Tuning a minibinder against a Haloferax protein

A methionine lies amid the leucines and isoleucines of a helical surface, offering a flexible, greasy side chain for a partner to settle against. It belongs to our target, the tetrapyrrole biosynthesis glutamyl-tRNA reductase dimerisation domain-containing protein from Haloferax.

Target sequence: MREPERDPEQLRRALRVYGQEVKERELEHALSRLEAGGTVSPAQQSTLEQMAATIVEEILTPSIAALDDPERDDETVRTVTRLYGLEVDSEGR

Starting minibinder, 70 residues: MSRARRRRSRNSRELLKPFMDAPSGIYAYIQEFAAELSGGSSENRELIIDVFIELVDEQIRKFKEIAEED

Predicted structure:
Amino acid sequence: MREPERDPEQLRRALRVYGQEVKERELEHALSRLEAGGTVSPAQQSTLEQMAATIVEEILTPSIAALDDPERDDETVRTVTRLYGLEVDSEGR
Amino acid sequence: MSRARRRRSRNSRELLKPFMDAPSGIYAYIQEFAAELSGGSSENRELIIDVFIELVDEQIRKFKEIAEED
Repeated sequence: MREPERDPEQLRRALRVYGQEVKERELEHALSRLEAGGTVSPAQQSTLEQMAATIVEEILTPSIAALDDPERDDETVRTVTRLYGLEVDSEGR
Repeated sequence: MSRARRRRSRNSRELLKPFMDAPSGIYAYIQEFAAELSGGSSENRELIIDVFIELVDEQIRKFKEIAEED
């Protein structure tokens, strides 16, 4: 049995990485659909990137706020880990 | 340690409540931004809305699953 403890700072970093990956994936999906229907201008692409970033940030905000709460408990850390699939077996596997 | 598993999560419900119960802020943002982005094309607007609504709905569905395991 390992210590299943999560470092909140490590979890916060992992959550940001997860958010970047989701943002990039959904941006690619949106661009692919728009390109299939026509041309996407550089201005539209930039605005789409901004939109994707904002949406992902809004999705993550309640979880980040919970991690930043000084009264958080271990169940909060565990819940965030489960919500985003950030269960880490960092010793391999 | 099976006892720790039994005591799940008011926290997942609390974490998600502003998002799941009133996602209207995110949906409204998507609709307004897609309208701005589309440049007047309703086809482009609908494509953008569909992509990002699906993203939000998928995340909400995943979060509800965990909250409802209670």

The binder begins with its first helix against target Ala66, Thr79 and Leu83, its second across that methionine, Met51, and its third running from target Leu34 to Arg82. Every structure and binding change here is computed, not measured. Each candidate adds mutations to the baseline, the best design so far.

Problem: Q59R is predicted to impair recognition of the target. True?

Solution: Not true; predicted recognition stays about steady, and the baseline stands. In helix 3, binder Gln59 hydrogen-bonds to target Tyr18 and rests on target Ile59. Arginine can also donate hydrogen bonds, but its placement is too uncertain to say whether it does.

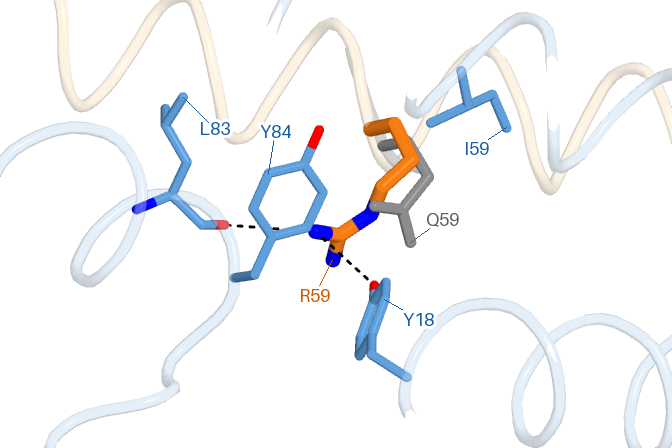
Q59R near target Tyr18 and Ile59, with the old side chain gray, the new one orange and target residues blue. These views use one predicted model apiece and draw its polar contacts as dashes; the text goes by what most predictions agree on, which may be fewer bonds.

Problem: Does L47E favour or disfavour predicted binding?

Solution: It does neither, so leucine stays. Binder Leu47, in helix 3, lies against target Arg33 and Leu34. Glutamate might trade greasy contact for attraction to the arginine, though there is no reliable structure to confirm that.

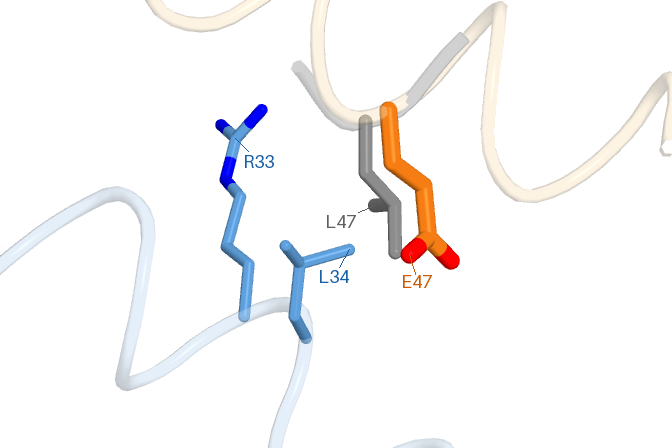
L47E beside target Arg33 and Leu34.

Problem: Would A34S make a stronger or a weaker predicted binder?

Solution: Neither; it seems equivalent and is set aside. Binder Ala34, in helix 2, only grazes target Met51, so another small residue may matter little. Where the serine sits is unresolved.

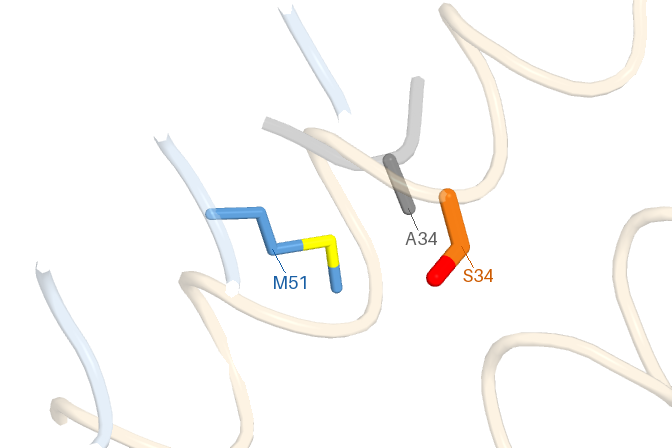
A34S beside target Met51.

Problem: R8K/L16F/K62Q is expected to impair recognition. True?

Solution: True, predicted recognition suffers, and the baseline holds. In helix 1, binder Arg8 sits near the like-charged target Arg82. Binder Leu16 rests on target Leu83, which binder Lys62 brushes from helix 3. Phenylalanine may crowd that spot, but with three mutations and an uncertain structure, none can be blamed.

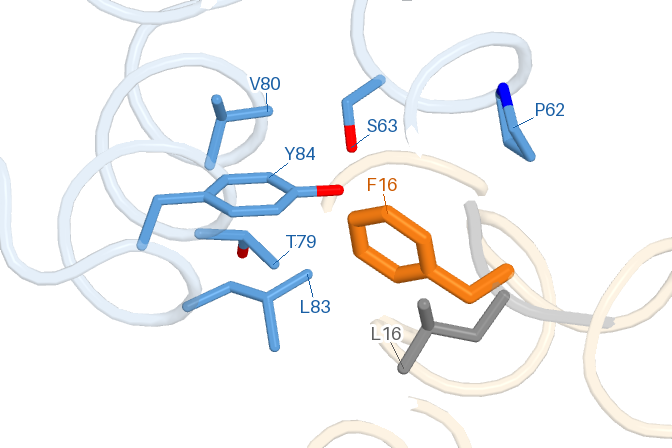
L16F among target Thr79, Val80, Leu83 and Tyr84.

Problem: Comment on whether N44Q favours or disfavours modelled binding.

Solution: It favours predicted binding and becomes the baseline. Binder residue 44, early in helix 3, touches target Leu34 before and after, and glutamine offers the same amide with one more carbon of reach. Elsewhere, binder Val51 gains target Arg33, while binder Asn11 loses its hydrogen bond to target Asp73 and binder Ile30 leaves target Met51. These mixed shifts don't clearly explain the gain.

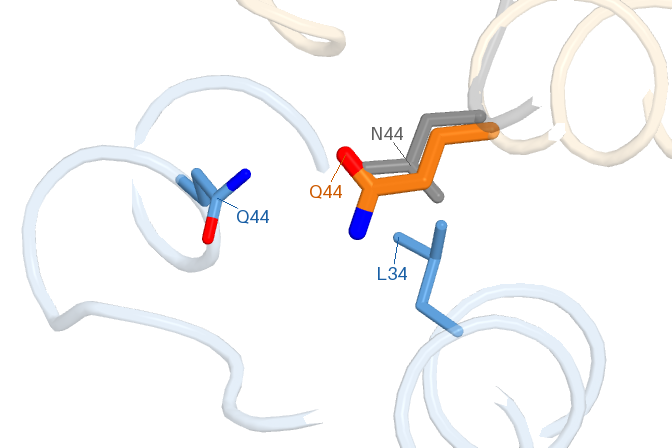
N44Q near target Leu34 and Gln44.

Problem: Would V51Q/F52M be stronger or weaker in predicted binding?

Solution: Much weaker, it seems, and it is dropped. In the middle of helix 3, binder Val51 covers target His29, Ala30 and Arg33, while binder Phe52 nestles among target Ala30, Leu48, Met51, Ala52 and Ile55. Adding a polar amide and removing a broad ring probably spoils this greasy core, although the new arrangement is uncertain.

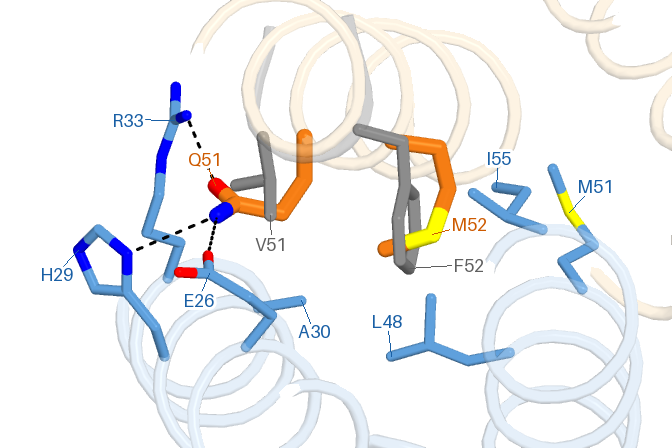
V51Q/F52M among target His29, Ala30, Leu48, Met51 and Ile55.

Problem: L15F/I48V/Q59K is predicted to impair recognition. True?

Solution: Not true; predicted recognition improves greatly, and all three join the baseline. In helix 1, binder Leu15 reaches target Ala66 and Thr79; Phe15 adds target Pro62, Ser63, Thr76, Val80 and Leu83. Binder Val48 keeps target Leu34, Leu48 and Met51, and binder Lys59 preserves the hydrogen bond to target Tyr18. Binder Gln44 also gains one to the target's own Gln44. The ring filling a roomy pocket is a tempting explanation, but no candidate isolates it.

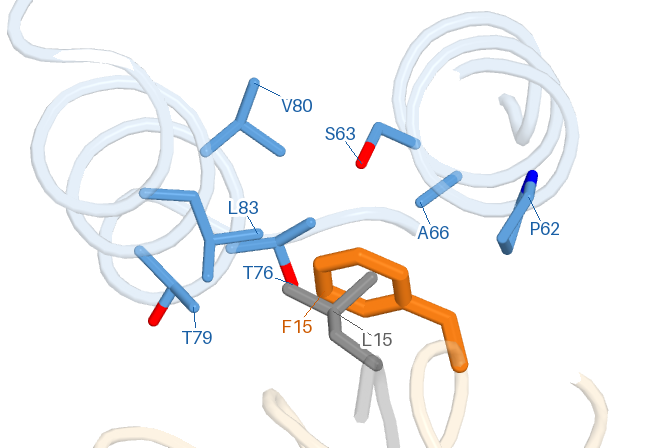
L15F among target Pro62, Ser63, Ala66, Thr76, Thr79, Val80 and Leu83.

Problem: Does L55F/K59Q/E69Q favour or disfavour computed binding?

Solution: It disfavours predicted binding and is left behind. In helix 3, binder Phe55 adds target Ile55 and Val56 to the leucine's contacts. However, binder Gln59 misses the hydrogen bond to target Tyr18, and neutralising binder Glu69 reduces a salt bridge with target Arg82 to a hydrogen bond. The polar losses may outweigh the extra packing, or the ring may be too bulky.

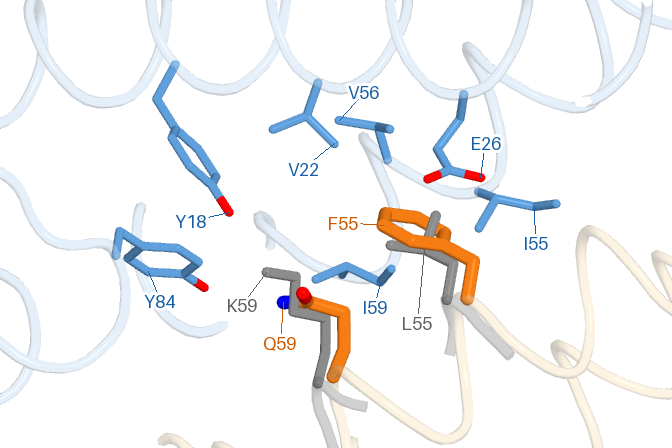
L55F/K59Q near target Tyr18, Val22, Ile55, Val56 and Ile59.

Problem: Would N11L/F33R make a stronger or a weaker predicted binder?

Solution: Neither; it seems equivalent, so the baseline remains. Binder Asn11 has no stable partner, whereas Leu11 takes over target Thr76 and Thr79 from binder Phe15. In helix 2, binder Arg33 keeps the phenylalanine's contact with target Met51 and turns packing against target Gln50 into a hydrogen bond. Gains and losses may cancel.

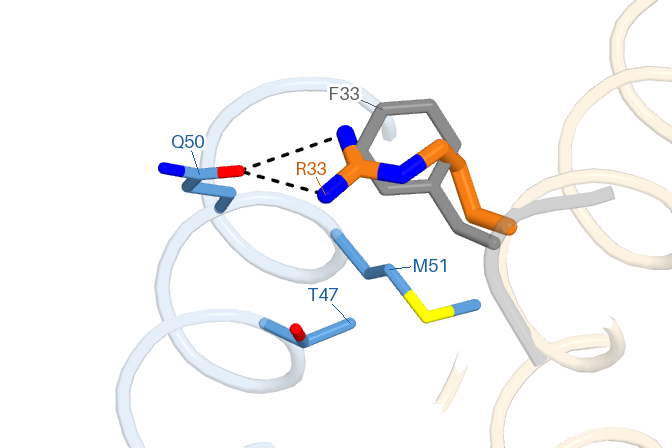
F33R beside target Thr47, Gln50 and Met51.

Problem: N11L alone is expected to impair recognition. True?

Solution: True, predicted recognition falls sharply, and asparagine stays. Again binder Leu11 takes target Thr76 and Thr79 from binder Phe15, and binder Leu16 loses target Leu83. A new greasy contact can apparently cost its neighbours better ones. The comparison also suggests that F33R compensates in the previous candidate.

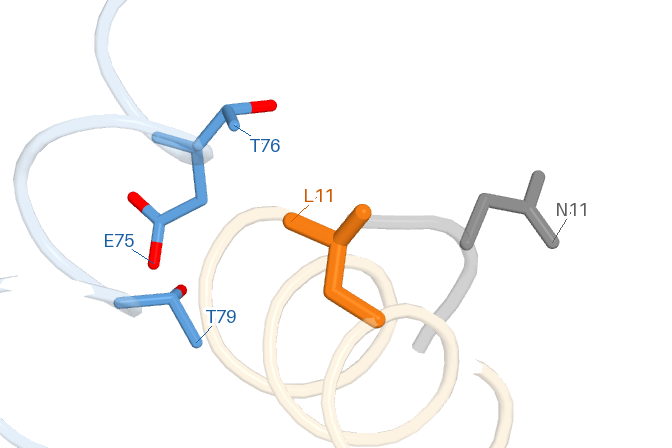
N11L near target Glu75, Thr76 and Thr79, with the old binder laid onto the new pose.

Problem: Comment on whether I66L favours or disfavours modelled binding.

Solution: It disfavours predicted binding, so isoleucine remains. Late in helix 3, either side chain meets target Arg82 and Leu83, though distant binder Phe52 loses target Leu48. Branching may matter to the fit, but the local contacts don't explain the drop.

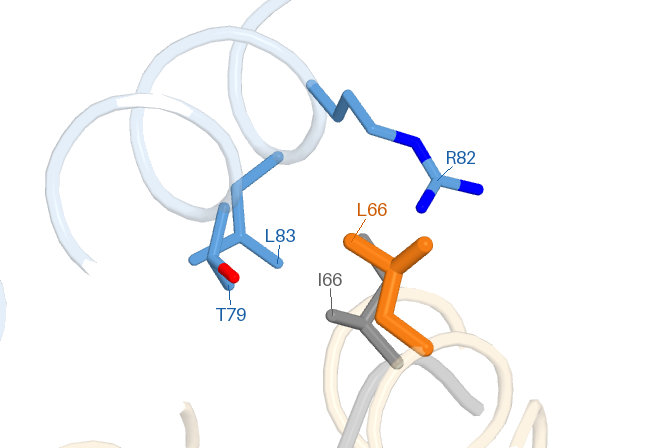
I66L beside target Thr79, Arg82 and Leu83.

Problem: Would L55Q/I66A be stronger or weaker in predicted binding?

Solution: Far weaker, it seems, and neither mutation is kept. Binder Leu55 spans target Val22, Glu26 and Ile59, of which glutamine retains only Glu26. Binder Ala66 lets go of target Arg82 and scarcely reaches target Leu83. Thinning the hydrophobic face of helix 3 in two places is the likely cost.

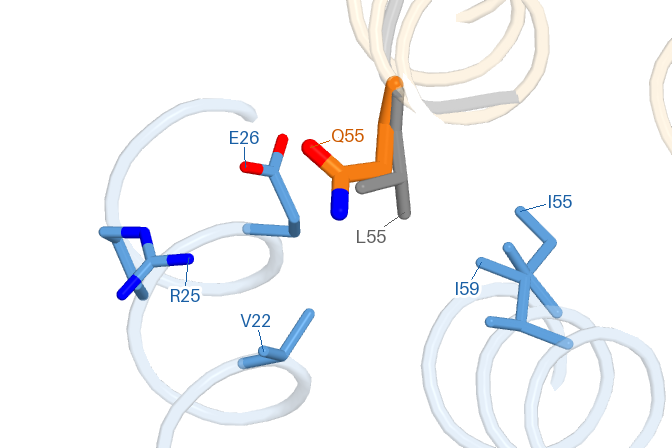
L55Q among target Val22, Glu26 and Ile59.

Problem: Y29F/I30Q/K62E is predicted to impair recognition. True?

Solution: True, predicted recognition is badly impaired, and the baseline stands. Binder Tyr29, in helix 2, gives up the hydroxyl suited to its hydrogen bond with target Thr54. Binder Ile30 turns polar beside target Ile55, and binder Lys62, lying on target Leu83, reverses charge. Any could hurt, and the modelled complex is too uncertain to say which.

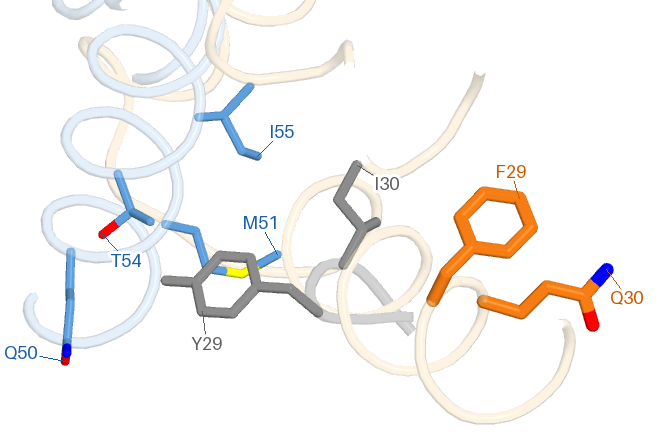
Y29F/I30Q near target Met51, Thr54 and Ile55, with the variant laid onto the earlier design's pose.

Problem: Does A4R/K62R favour or disfavour computed binding?

Solution: It favours predicted binding, and both enter the baseline. Binder Arg62 still lies on target Leu83 but now hydrogen-bonds to the backbone of target Arg82 and Leu83, a job that suits its forked head. Binder Phe63 gains target Ile59, while binder Phe15 loses target Leu83. Binder residue 4, in a loop, has no lasting contact either way, so Arg62 looks the likelier contributor, though it is not tested alone.

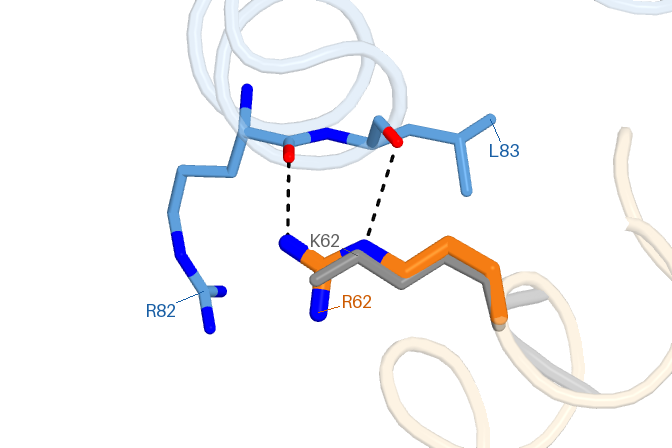
K62R beside target Arg82 and Leu83.

Problem: Would L47E/V51I make a stronger or a weaker predicted binder?

Solution: Weaker, it seems, so it is discarded. Binder Glu47 gives up the leucine's contact with target Leu34 and only skims target Arg33, forming no salt bridge. Binder Ile51 covers target His29 and Ala30 as valine does. Since L47E is neutral in the starting design, the lost packing need not be the cause.

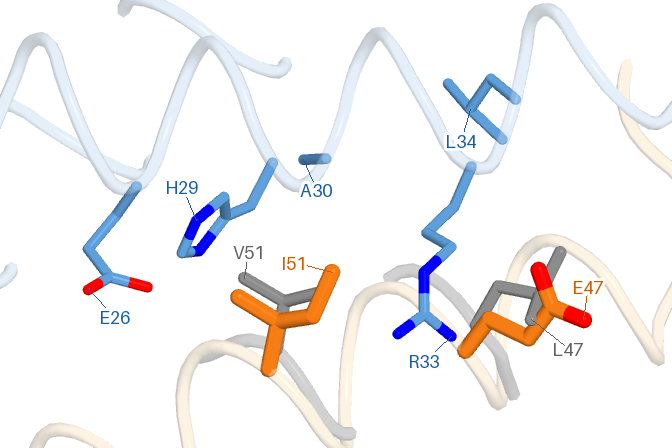
L47E/V51I near target His29, Ala30, Arg33 and Leu34.

Problem: V51I alone is expected to impair recognition. True?

Solution: True, predicted recognition declines, and valine stays. Binder Ile51 adds target Arg33, but binder Tyr29 loses target Met51 and binder Phe63 loses target Ile59. One extra carbon in a close fit may nudge the rest of the binder out of place.

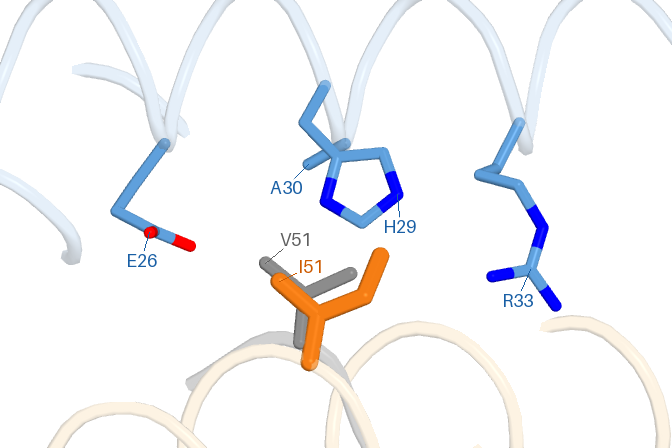
V51I near target Glu26, His29, Ala30 and Arg33.

Problem: Comment on whether E14R favours or disfavours modelled binding.

Solution: It strongly disfavours predicted binding and is not kept. Neither side chain at this helix 1 position holds a target contact, so direct interactions offer no explanation. The effect may be indirect: binder Leu16 leaves target Leu83, binder Tyr29 leaves target Met51, and the hydrogen bond between the two chains' Gln44 residues disappears.

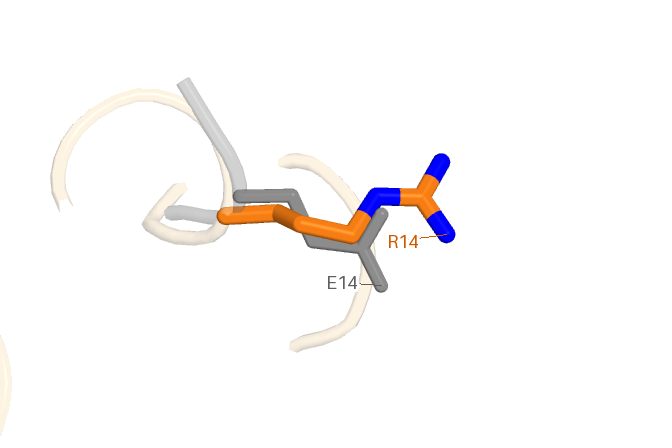
E14R, with no target residue close enough to draw.

Problem: Would P18G/V51I be stronger or weaker in predicted binding?

Solution: Much weaker, it seems, and the baseline holds. Binder residue 18 has no regular target partner before or after. Binder Ile51 again adds target Arg33, while binder Phe52 loses target Leu48 and binder Arg62 loses its hydrogen bond to target Leu83. The fall exceeds that of V51I alone, perhaps because flexible glycine loosens a shape that proline sets in helix 1.

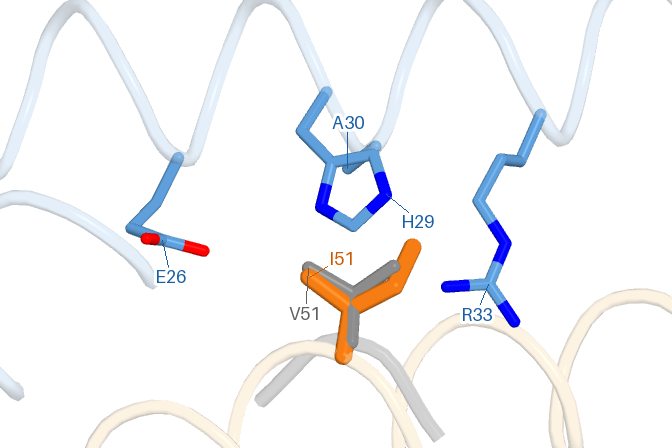
V51I beside target Glu26, His29, Ala30 and Arg33.

Problem: N11L/I30A is predicted to impair recognition. True?

Solution: True, predicted recognition drops steeply, and both are rejected. Alanine may be too short to replace binder Ile30 against target Ile55, but no dependable structure emerges. N11L is already very costly alone, so the share due to I30A is unknown.

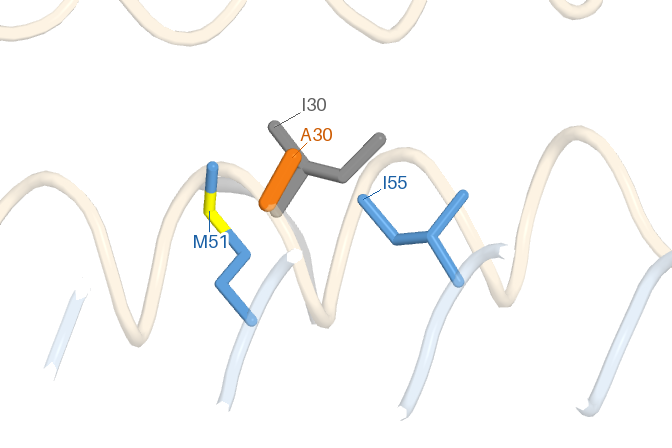
I30A near target Met51 and Ile55.

The best design overall carries A4R/L15F/N44Q/I48V/Q59K/K62R. It is predicted to bind far better than the start, with a confidently modelled interface.

Final sequence: MSRRRRRRSRNSREFLKPFMDAPSGIYAYIQEFAAELSGGSSEQRELVIDVFIELVDEKIRRFKEIAEED

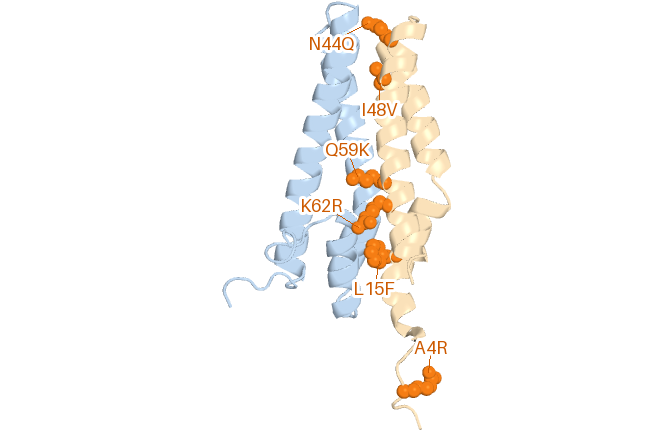
The final complex, with the target pale blue, the binder pale orange and side chains that differ from the start as orange spheres.

Against this target, the predictions favour a long hydrophobic face with carefully sized side chains. Binder Phe52 and Val48 sit against target Leu48 and Met51, binder Tyr29 and Ile30 against target Ile55, and binder Leu55 between target Val22 and Ile59. Valine is preferred to isoleucine at binder position 51, and isoleucine to leucine at 66. The best designs also place an aromatic ring, binder Phe15, in the pocket lined by target Pro62, Ala66 and Val80.

Around that face, they favour polar side chains with reach: binder Gln44 to target Gln44, binder Lys59 to target Tyr18, binder Arg62 to the backbone of target Arg82 and Leu83, and binder Glu69 to the charge of target Arg82. They disfavour combinations that put glutamine at binder positions 30, 51 or 55, or alanine at 30 or 66. They also argue against treating helix 1 residues without a target contact as free to change: N11L alone, E14R, and P18G alongside V51I all bring large predicted losses.